# Minibinder variants against 23S rRNA pseudouridylate synthase B

The target was 23S rRNA pseudouridylate synthase B from Enterobacterales, possibly a single domain of it.

Target sequence: MSDKSQRTEKLQKILARSGHGSRREIEGYLQEGRISIDGVKAKLGDRIDANSTAKIRLDGRILSIREAQKRCLSSVSLLQARR

Starting binder: GPMSEEEELAELERDMDNSHNNAEDIAKTLMLRQVERQMRNVRIPRNERAELRRRATSPEVIRRLDRLGRRIAAQLRRLERLRVLARAKAAQ

A model of the two together, with the target as the first chain:
Amino acid sequence: MSDKSQRTEKLQKILARSGHGSRREIEGYLQEGRISIDGVKAKLGDRIDANSTAKIRLDGRILSIREAQKRCLSSVSLLQARR
Amino acid sequence: GPMSEEEELAELERDMDNSHNNAEDIAKTLMLRQVERQMRNVRIPRNERAELRRRATSPEVIRRLDRLGRRIAAQLRRLERLRVLARAKAAQ
Repeated sequence: MSDKSQRTEKLQKILARSGHGSRREIEGYLQEGRISIDGVKAKLGDRIDANSTAKIRLDGRILSIREAQKRCLSSVSLLQARR
Repeated sequence: GPMSEEEELAELERDMDNSHNNAEDIAKTLMLRQVERQMRNVRIPRNERAELRRRATSPEVIRRLDRLGRRIAAQLRRLERLRVLARAKAAQ
């Protein structure tokens, strides 16, 4: 429980990094109630563990977050170097 | 790069704005799983505020962090009330 709170990210950040839209587009989906986490509608500001196995859906279609998980684990230094 | 104290604080304040708005929506449906998720979500800005409060040096940031702590406490009390109502509804 407590370890997961240290590694969580906002859902819209994870989905944007995984290529499912811009952050603004994804926030819109959240506001419209179109995104769910394990069958429970997600709200704006919801977070998930970067290493989560949770099923994220948009309009019922599962969204992959594998790229965001890899990026979170391996690339903090790369992000800093690129900016 | 690393966020400044001010940027970290602003993000936490935004998190609590979102928590407030989400609770308004949840009060209309009283779905227990949604309440429980929001209670878990609030732990994160609560913990991060406490960490930032330990290291903050700006008097203005400190004042805002203390106010945010009171907001978080109030929000947790509100969410607990919603949890009681949602559990009662689910039992019917």

All structures and binding outcomes below were computed, not measured.

## 1. R40L and I44T

Owing to R40L and I44T together, the predicted complex strengthened, and this variant became the best design so far. Binder I44 had packed against target T8 and R47. T44 kept the R47 packing and hydrogen-bonded to T8, while binder N41 gained a hydrogen bond to the target R47 backbone. Binder position 40 made no stable contact before or after, although removing its positive charge may have suited this basic surface.

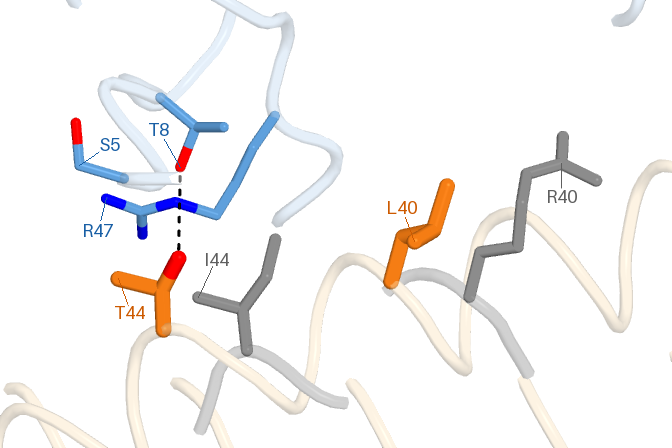
I44T and R40L near target S5, T8 and R47, with old side chains in gray, new ones in orange and target residues in blue. The close-ups each come from a single predicted structure, whose polar contacts are dashed; the text goes by what most predictions agree on, which may be fewer bonds.

## 2. D25S and R37Y

What D25S and R37Y produced was much weaker predicted binding, with no reliable pose, and both were discarded. Binder D25 had formed a salt bridge with target K43. Binder R37 had hydrogen-bonded to the backbone of target I37 and K41, packed against I37, V40 and D46, and paired with the D46 charge. Neither serine nor tyrosine can form these salt bridges, so either mutation could have been responsible.

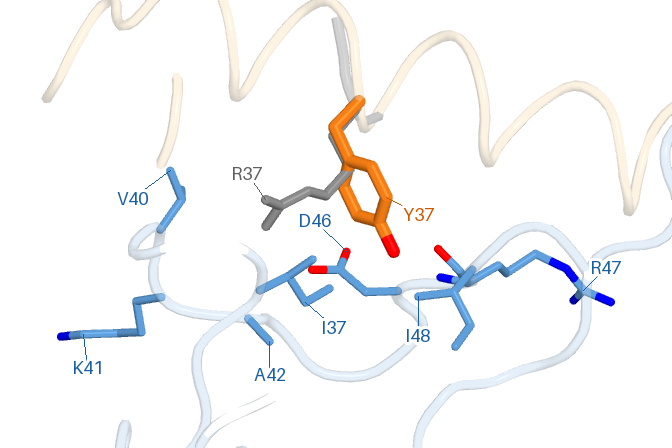
R37Y, overlaid on the earlier pose, near target I37, V40, K41 and D46.

## 3. I26Q and R33K

The model indicated that I26Q and R33K greatly weakened the interface, leaving no dependable placement, and the pair was rejected. Binder I26 had only grazed target K43, and binder R33 had packed against target V40. Lysine retains both the charge and an aliphatic stem, so these modest contacts did not explain the size of the loss.

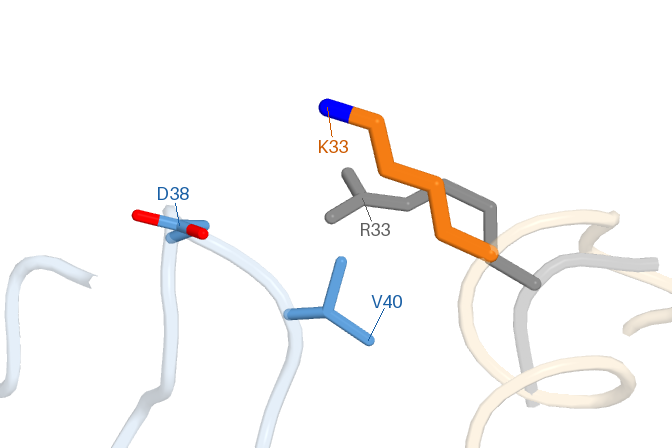
R33K near target D38 and V40.

## 4. N22M, D25E and R37A

With N22M, D25E and R37A, the modelled complex weakened sharply and its pose became uncertain; none was kept. Binder N22 had packed on target K43 and hydrogen-bonded to the target L44 backbone, a bond methionine is poorly equipped to make. D25E lengthened the acid paired with target K43, and R37A removed the side chain spanning target I37 to D46. Contacts on both binder helices were thus disturbed at once.

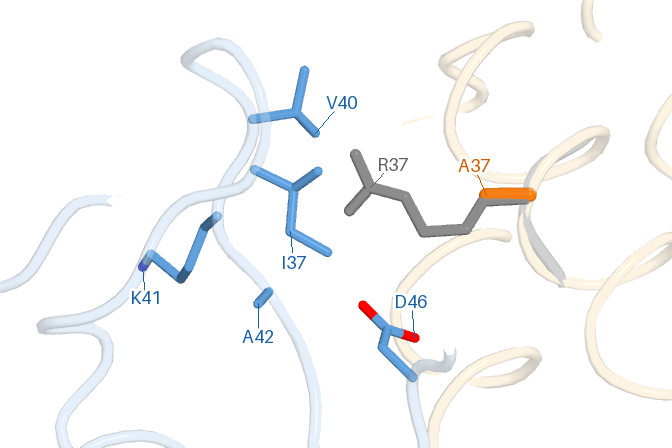
R37A, overlaid on the earlier pose, near target I37, V40, K41 and D46.

## 5. R37Y and R43Q

R37Y and R43Q yielded far weaker predicted binding, without a credible pose, and were dropped. Binder R43 had made only marginal contact with target Q6, which left R37Y, shared with variant 2, as the likelier cause. A rigid, neutral tyrosine probably could not imitate an arginine, which donates hydrogen bonds in several directions from a flexible stem.

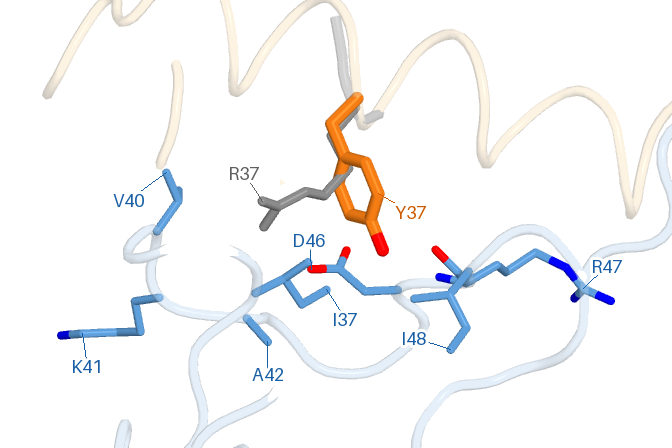
R37Y, superposed on the earlier pose, beside target I37, V40, K41 and D46.

## 6. E11S, R37A and E48N

According to the model, E11S, R37A and E48N severely weakened the interface, and the variant, which lacked a reliable pose, was set aside. Binder E11 had formed salt bridges with target K10 and K13, whereas binder E48 had only brushed target R47. Losing the charge of binder E11 together with the hydrogen bonds and packing of binder R37 plausibly removed an anchor from each helix.

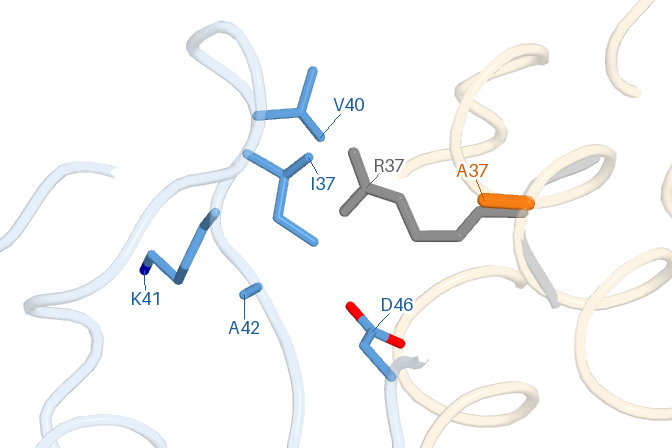
R37A, superposed on the earlier pose, beside target I37, V40, K41 and D46.

## 7. E11D, D15S and Q38A

Owing to E11D, D15S and Q38A, the predicted complex weakened greatly and had no convincing pose, so they were not retained. Binder E11 and D15 had both paired with target K10; one acid was now shorter and the other gone. Alanine also lacked the amide through which binder Q38 had hydrogen-bonded to target D46. Keeping binder R37 was evidently not sufficient.

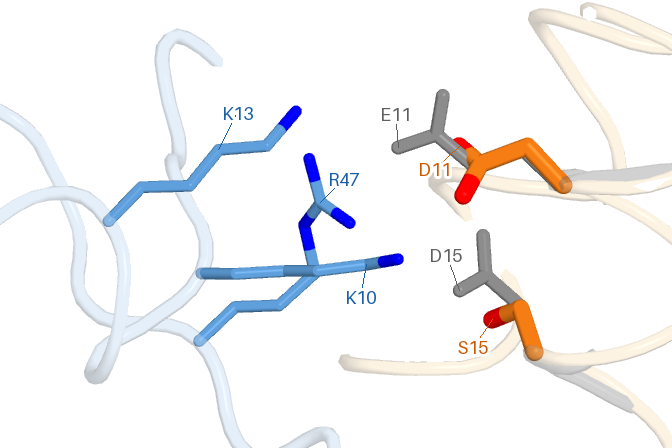
E11D and D15S, overlaid on the earlier pose, near target K10, K13 and R47.

## 8. T44V and E48R

What T44V and E48R produced was essentially unaltered predicted binding, and the best design so far stayed in place. Binder V44 still packed on target R47 but could not hydrogen-bond to target T8, and the bond from binder N41 to the target R47 backbone disappeared. Binder R48 also brought a like charge close to that arginine. The tolerance suggested that packing mattered more here than these hydrogen bonds.

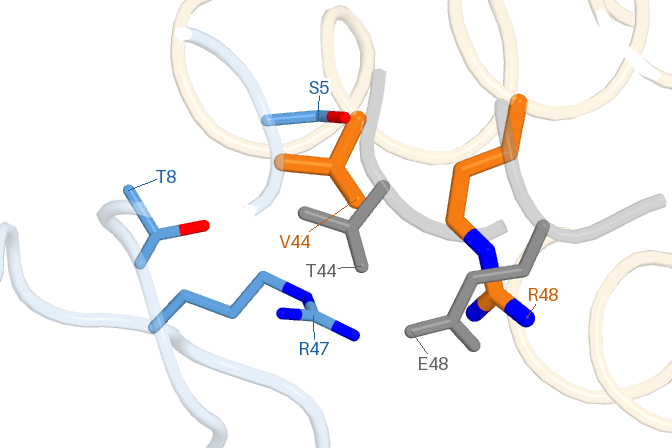
T44V and E48R near target S5, T8 and R47.

## 9. N21R, M31S and N41S

The model indicated that N21R, M31S and N41S strengthened the interface, and the variant became the best design so far. The smaller binder S41 gave up a hydrogen bond to target D46, kept the one to the target R47 backbone and packed against R47. Binder S31 lightly touched target V40, and binder position 21 remained without stable contact. Binder Q34 gained a hydrogen bond to the target K41 backbone, while binder R37 stopped packing on target V40. The gain could not be assigned to one mutation.

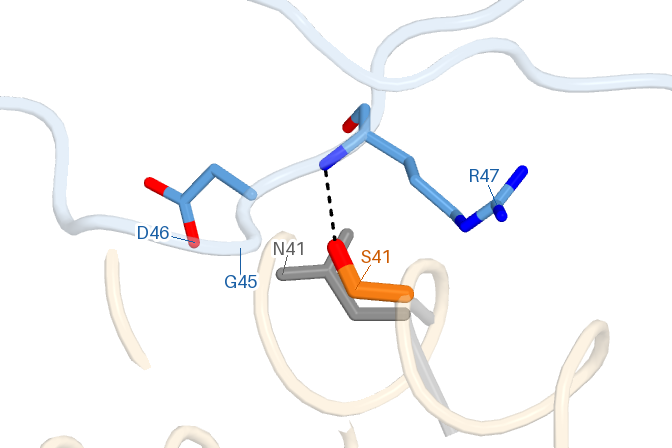
N41S near target G45, D46 and R47.

## 10. L12M, R33E and P45N

With L12M, R33E and P45N, the modelled complex strengthened greatly, and all three were carried into the best design so far. Binder E33 packed on target V40 as the arginine had, and binder positions 12 and 45 made no stable contact before or after. Binder R37 lost its salt bridge to target D46 but regained packing on target V40 and hydrogen-bonded to its backbone. Binder S41 switched its backbone partner from target R47 to G45.

An acid may have complemented the nearby target lysines, and replacing proline may have relaxed the second helix, but neither effect was isolated.

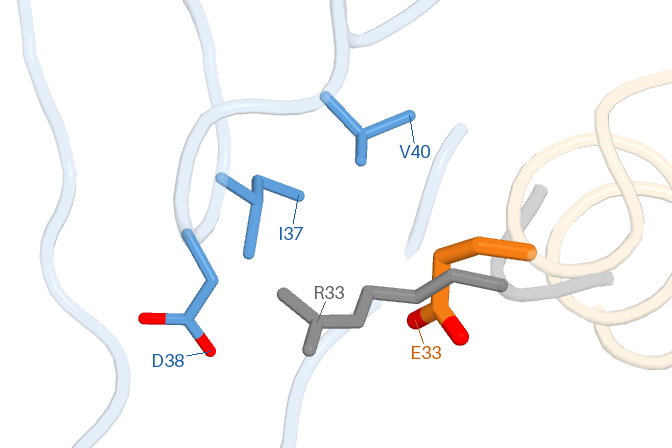
R33E near target I37, D38 and V40.

## 11. E11F, N22S and S41Y

E11F, N22S and S41Y gave much weaker predicted binding and no trustworthy pose, and were discarded. Phenylalanine could not replace the salt bridge from binder E11 to target K10. Serine was perhaps too short to reproduce the contacts of binder N22 with target K43 and L44. Tyrosine may have crowded the site where binder S41 had bonded to the target G45 backbone.

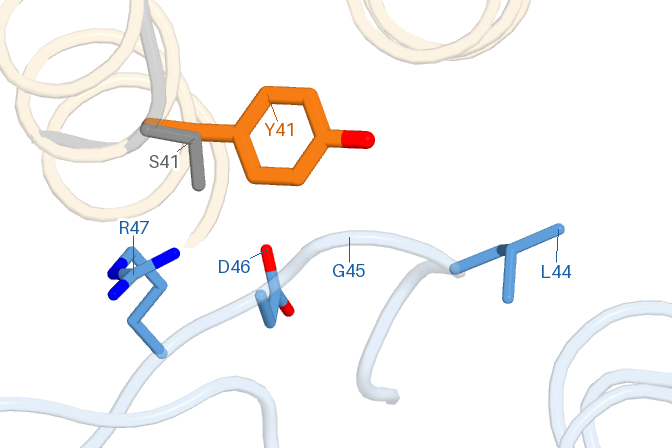
S41Y, overlaid on the earlier pose, near target G45, D46 and R47.

## 12. D15N, N18D and L40E

In the model, D15N, N18D and L40E weakened the interface drastically, leaving the pose unresolved, and were rejected. D15N neutralized a salt-bridge partner of target K10. N18D introduced a charge where the binder had packed on hydrophobic target L44, and binder L40 had only skimmed target T8 and R47. Although the binder became more acidic overall, the placement of charge apparently mattered more.

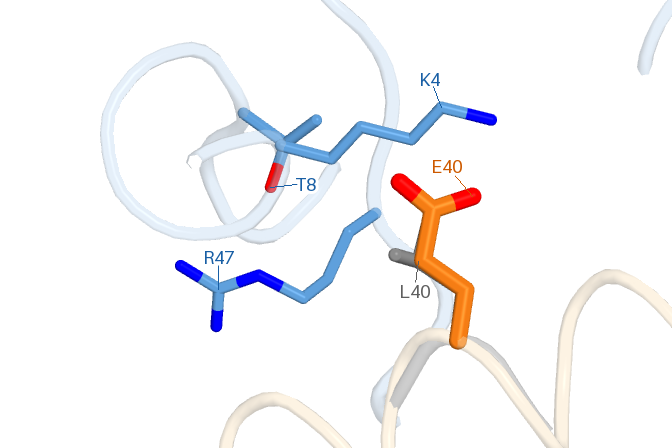
L40E, overlaid on the earlier pose, near target K4, T8 and R47.

## 13. D17T, E24A and R87E

After D17T, E24A and R87E, the predicted complex stayed about as stable as before, and the mutations were not adopted. None of these binder positions made stable contact with the target, with either side chain. Charge changes away from the interface therefore appeared to be tolerated.

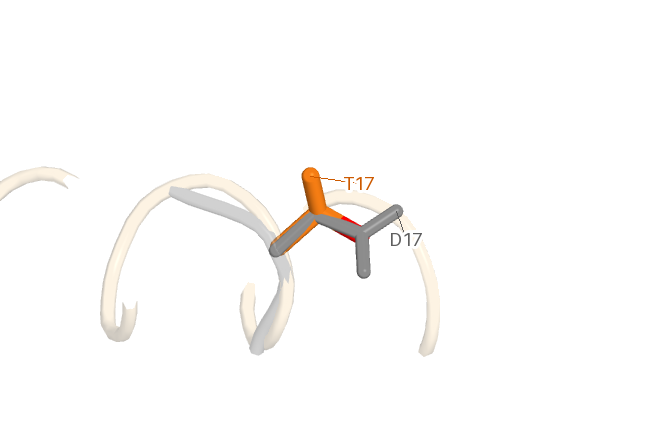
D17T, with no target residue close enough to be drawn.

## 14. E11R and L40I

What E11R and L40I produced was far weaker predicted binding, with no reliable placement, and neither was kept. L40I was a conservative change at a binder position with little contact to target T8 and R47. E11R put a positive charge where an acid had paired with target K10, making repulsion the more plausible cause.

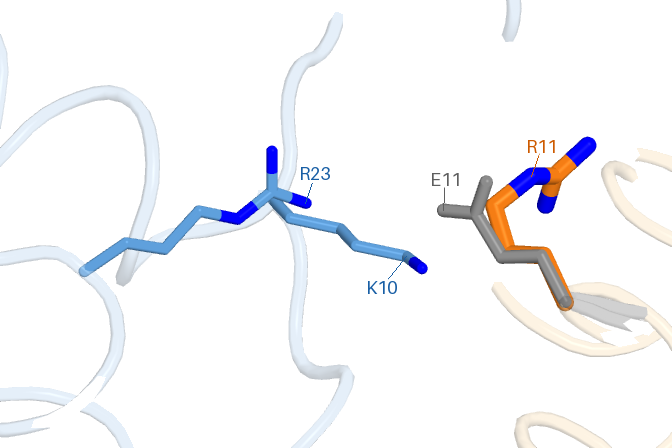
E11R, overlaid on the earlier pose, near target K10 and R23.

## 15. E11W, R37F and S41Q

The model indicated that E11W, R37F and S41Q greatly weakened the interface, and the variant, lacking a credible pose, was dropped. The aromatic rings could supply neither the salt bridge from binder E11 to target K10 nor the bonds from binder R37 to the backbone of target I37 and V40. Glutamine may have been too long to replace binder S41 against target G45.

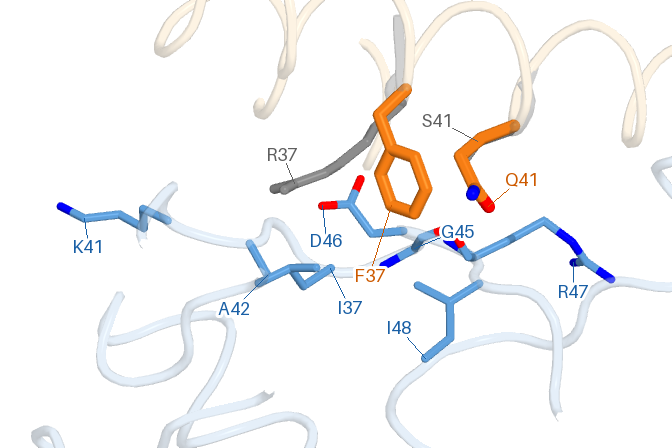
R37F and S41Q, overlaid on the earlier pose, near target I37, G45, D46 and R47.

## 16. D17T and E24A

With D17T and E24A, the modelled complex remained much as before, and the best design so far was retained. Again, neither binder position formed a lasting contact. Variant 13 differed only by R87E and fared similarly, suggesting that this mutation in the third helix also had little effect.

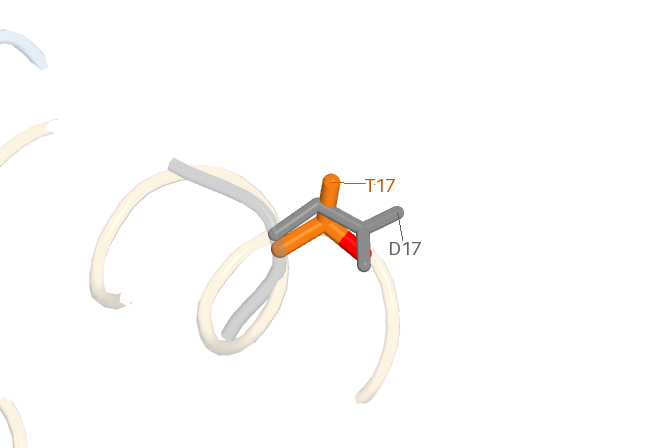
D17T, shown without target residues because none lies close enough.

## 17. D15E, N22G and Q34R

D15E, N22G and Q34R resulted in much weaker predicted binding, without a dependable pose, and were discarded. D15E lengthened an acid paired with target K10. Glycine removed the binder side chain contacting target K43 and L44, and may have loosened the helix. Binder Q34 had packed on target V40 and bonded to the target K41 backbone, where an arginine risked repulsion from nearby lysines.

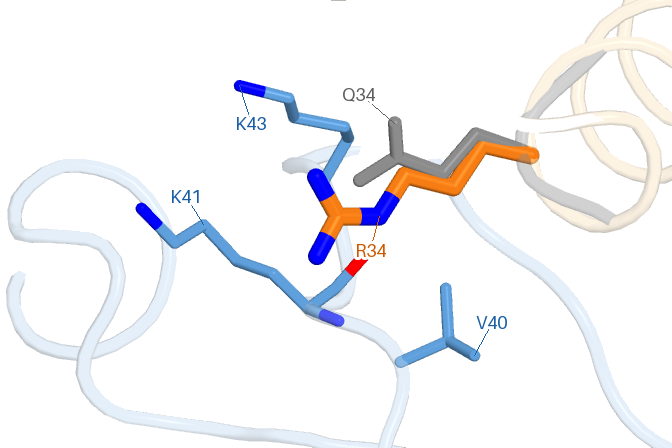
Q34R, overlaid on the earlier pose, near target V40, K41 and K43.

## 18. R37H, L40R and T44P

According to the model, R37H, L40R and T44P strongly weakened the interface and shifted the pose, so they were rejected. Binder H37 hydrogen-bonded to target D46 but lacked the arginine's packing and backbone bonds. Binder R40 grazed target R47, and binder P44, a possible helix breaker, packed on target S5 and R47.

Binder N22 and D25 lost their hold on target K43 and L44. Binder M3 now packed on target R23, but binder E11 and R14 approached the like charges of target E27 and R24, respectively. The new contacts apparently did not offset the losses.

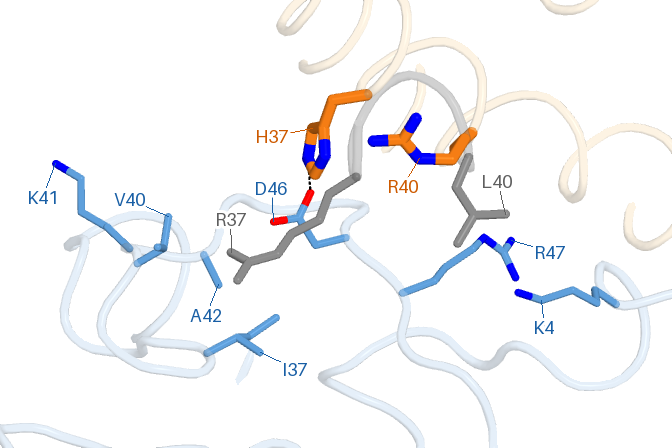
R37H and L40R near target I37, V40, D46 and R47.

## Final design and what the target favored

Variant 10 was the best overall, with a confidently modelled interface and far stronger predicted binding than the start. It carried L12M, N21R, M31S, R33E, R40L, N41S, I44T and P45N.

Final sequence: GPMSEEEELAEMERDMDNSHRNAEDIAKTLSLEQVERQMLSVRTNRNERAELRRRATSPEVIRRLDRLGRRIAAQLRRLERLRVLARAKAAQ

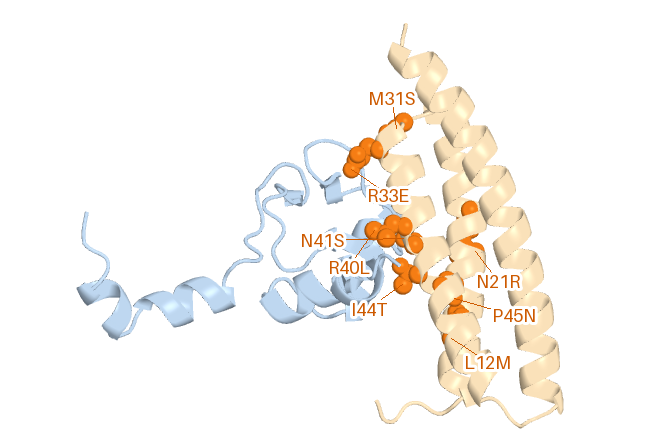
The final complex, with the target in pale blue, the binder in pale orange and side chains that differ from the start as orange spheres.

Mutations always came in groups, so individual preferences remained inferences. On the binder's first helix, the predictions favored acids at E11 and D15 facing target K10, and at D25 facing target K43. They also favored small neutral amides at N18 and N22, for packing on target L44 and K43 and, from N22, bonding to the L44 backbone.

On the second helix, they favored arginine at binder position 37, bonded to the backbone of target I37 and V40; every variant replacing it fared far worse. Binder E33 and Q34 supplied packing on target V40, with Q34 also bonding to the target K41 backbone. A small polar residue suited binder position 41 beside target G45, and threonine or valine suited position 44 against target R47.

The predictions argued against removing, reversing or resizing the interface acids, placing bulky residues at binder position 41, and introducing glycine or proline at helical contact sites. Binder positions 17, 24 and 87 tolerated change but offered no predicted gain.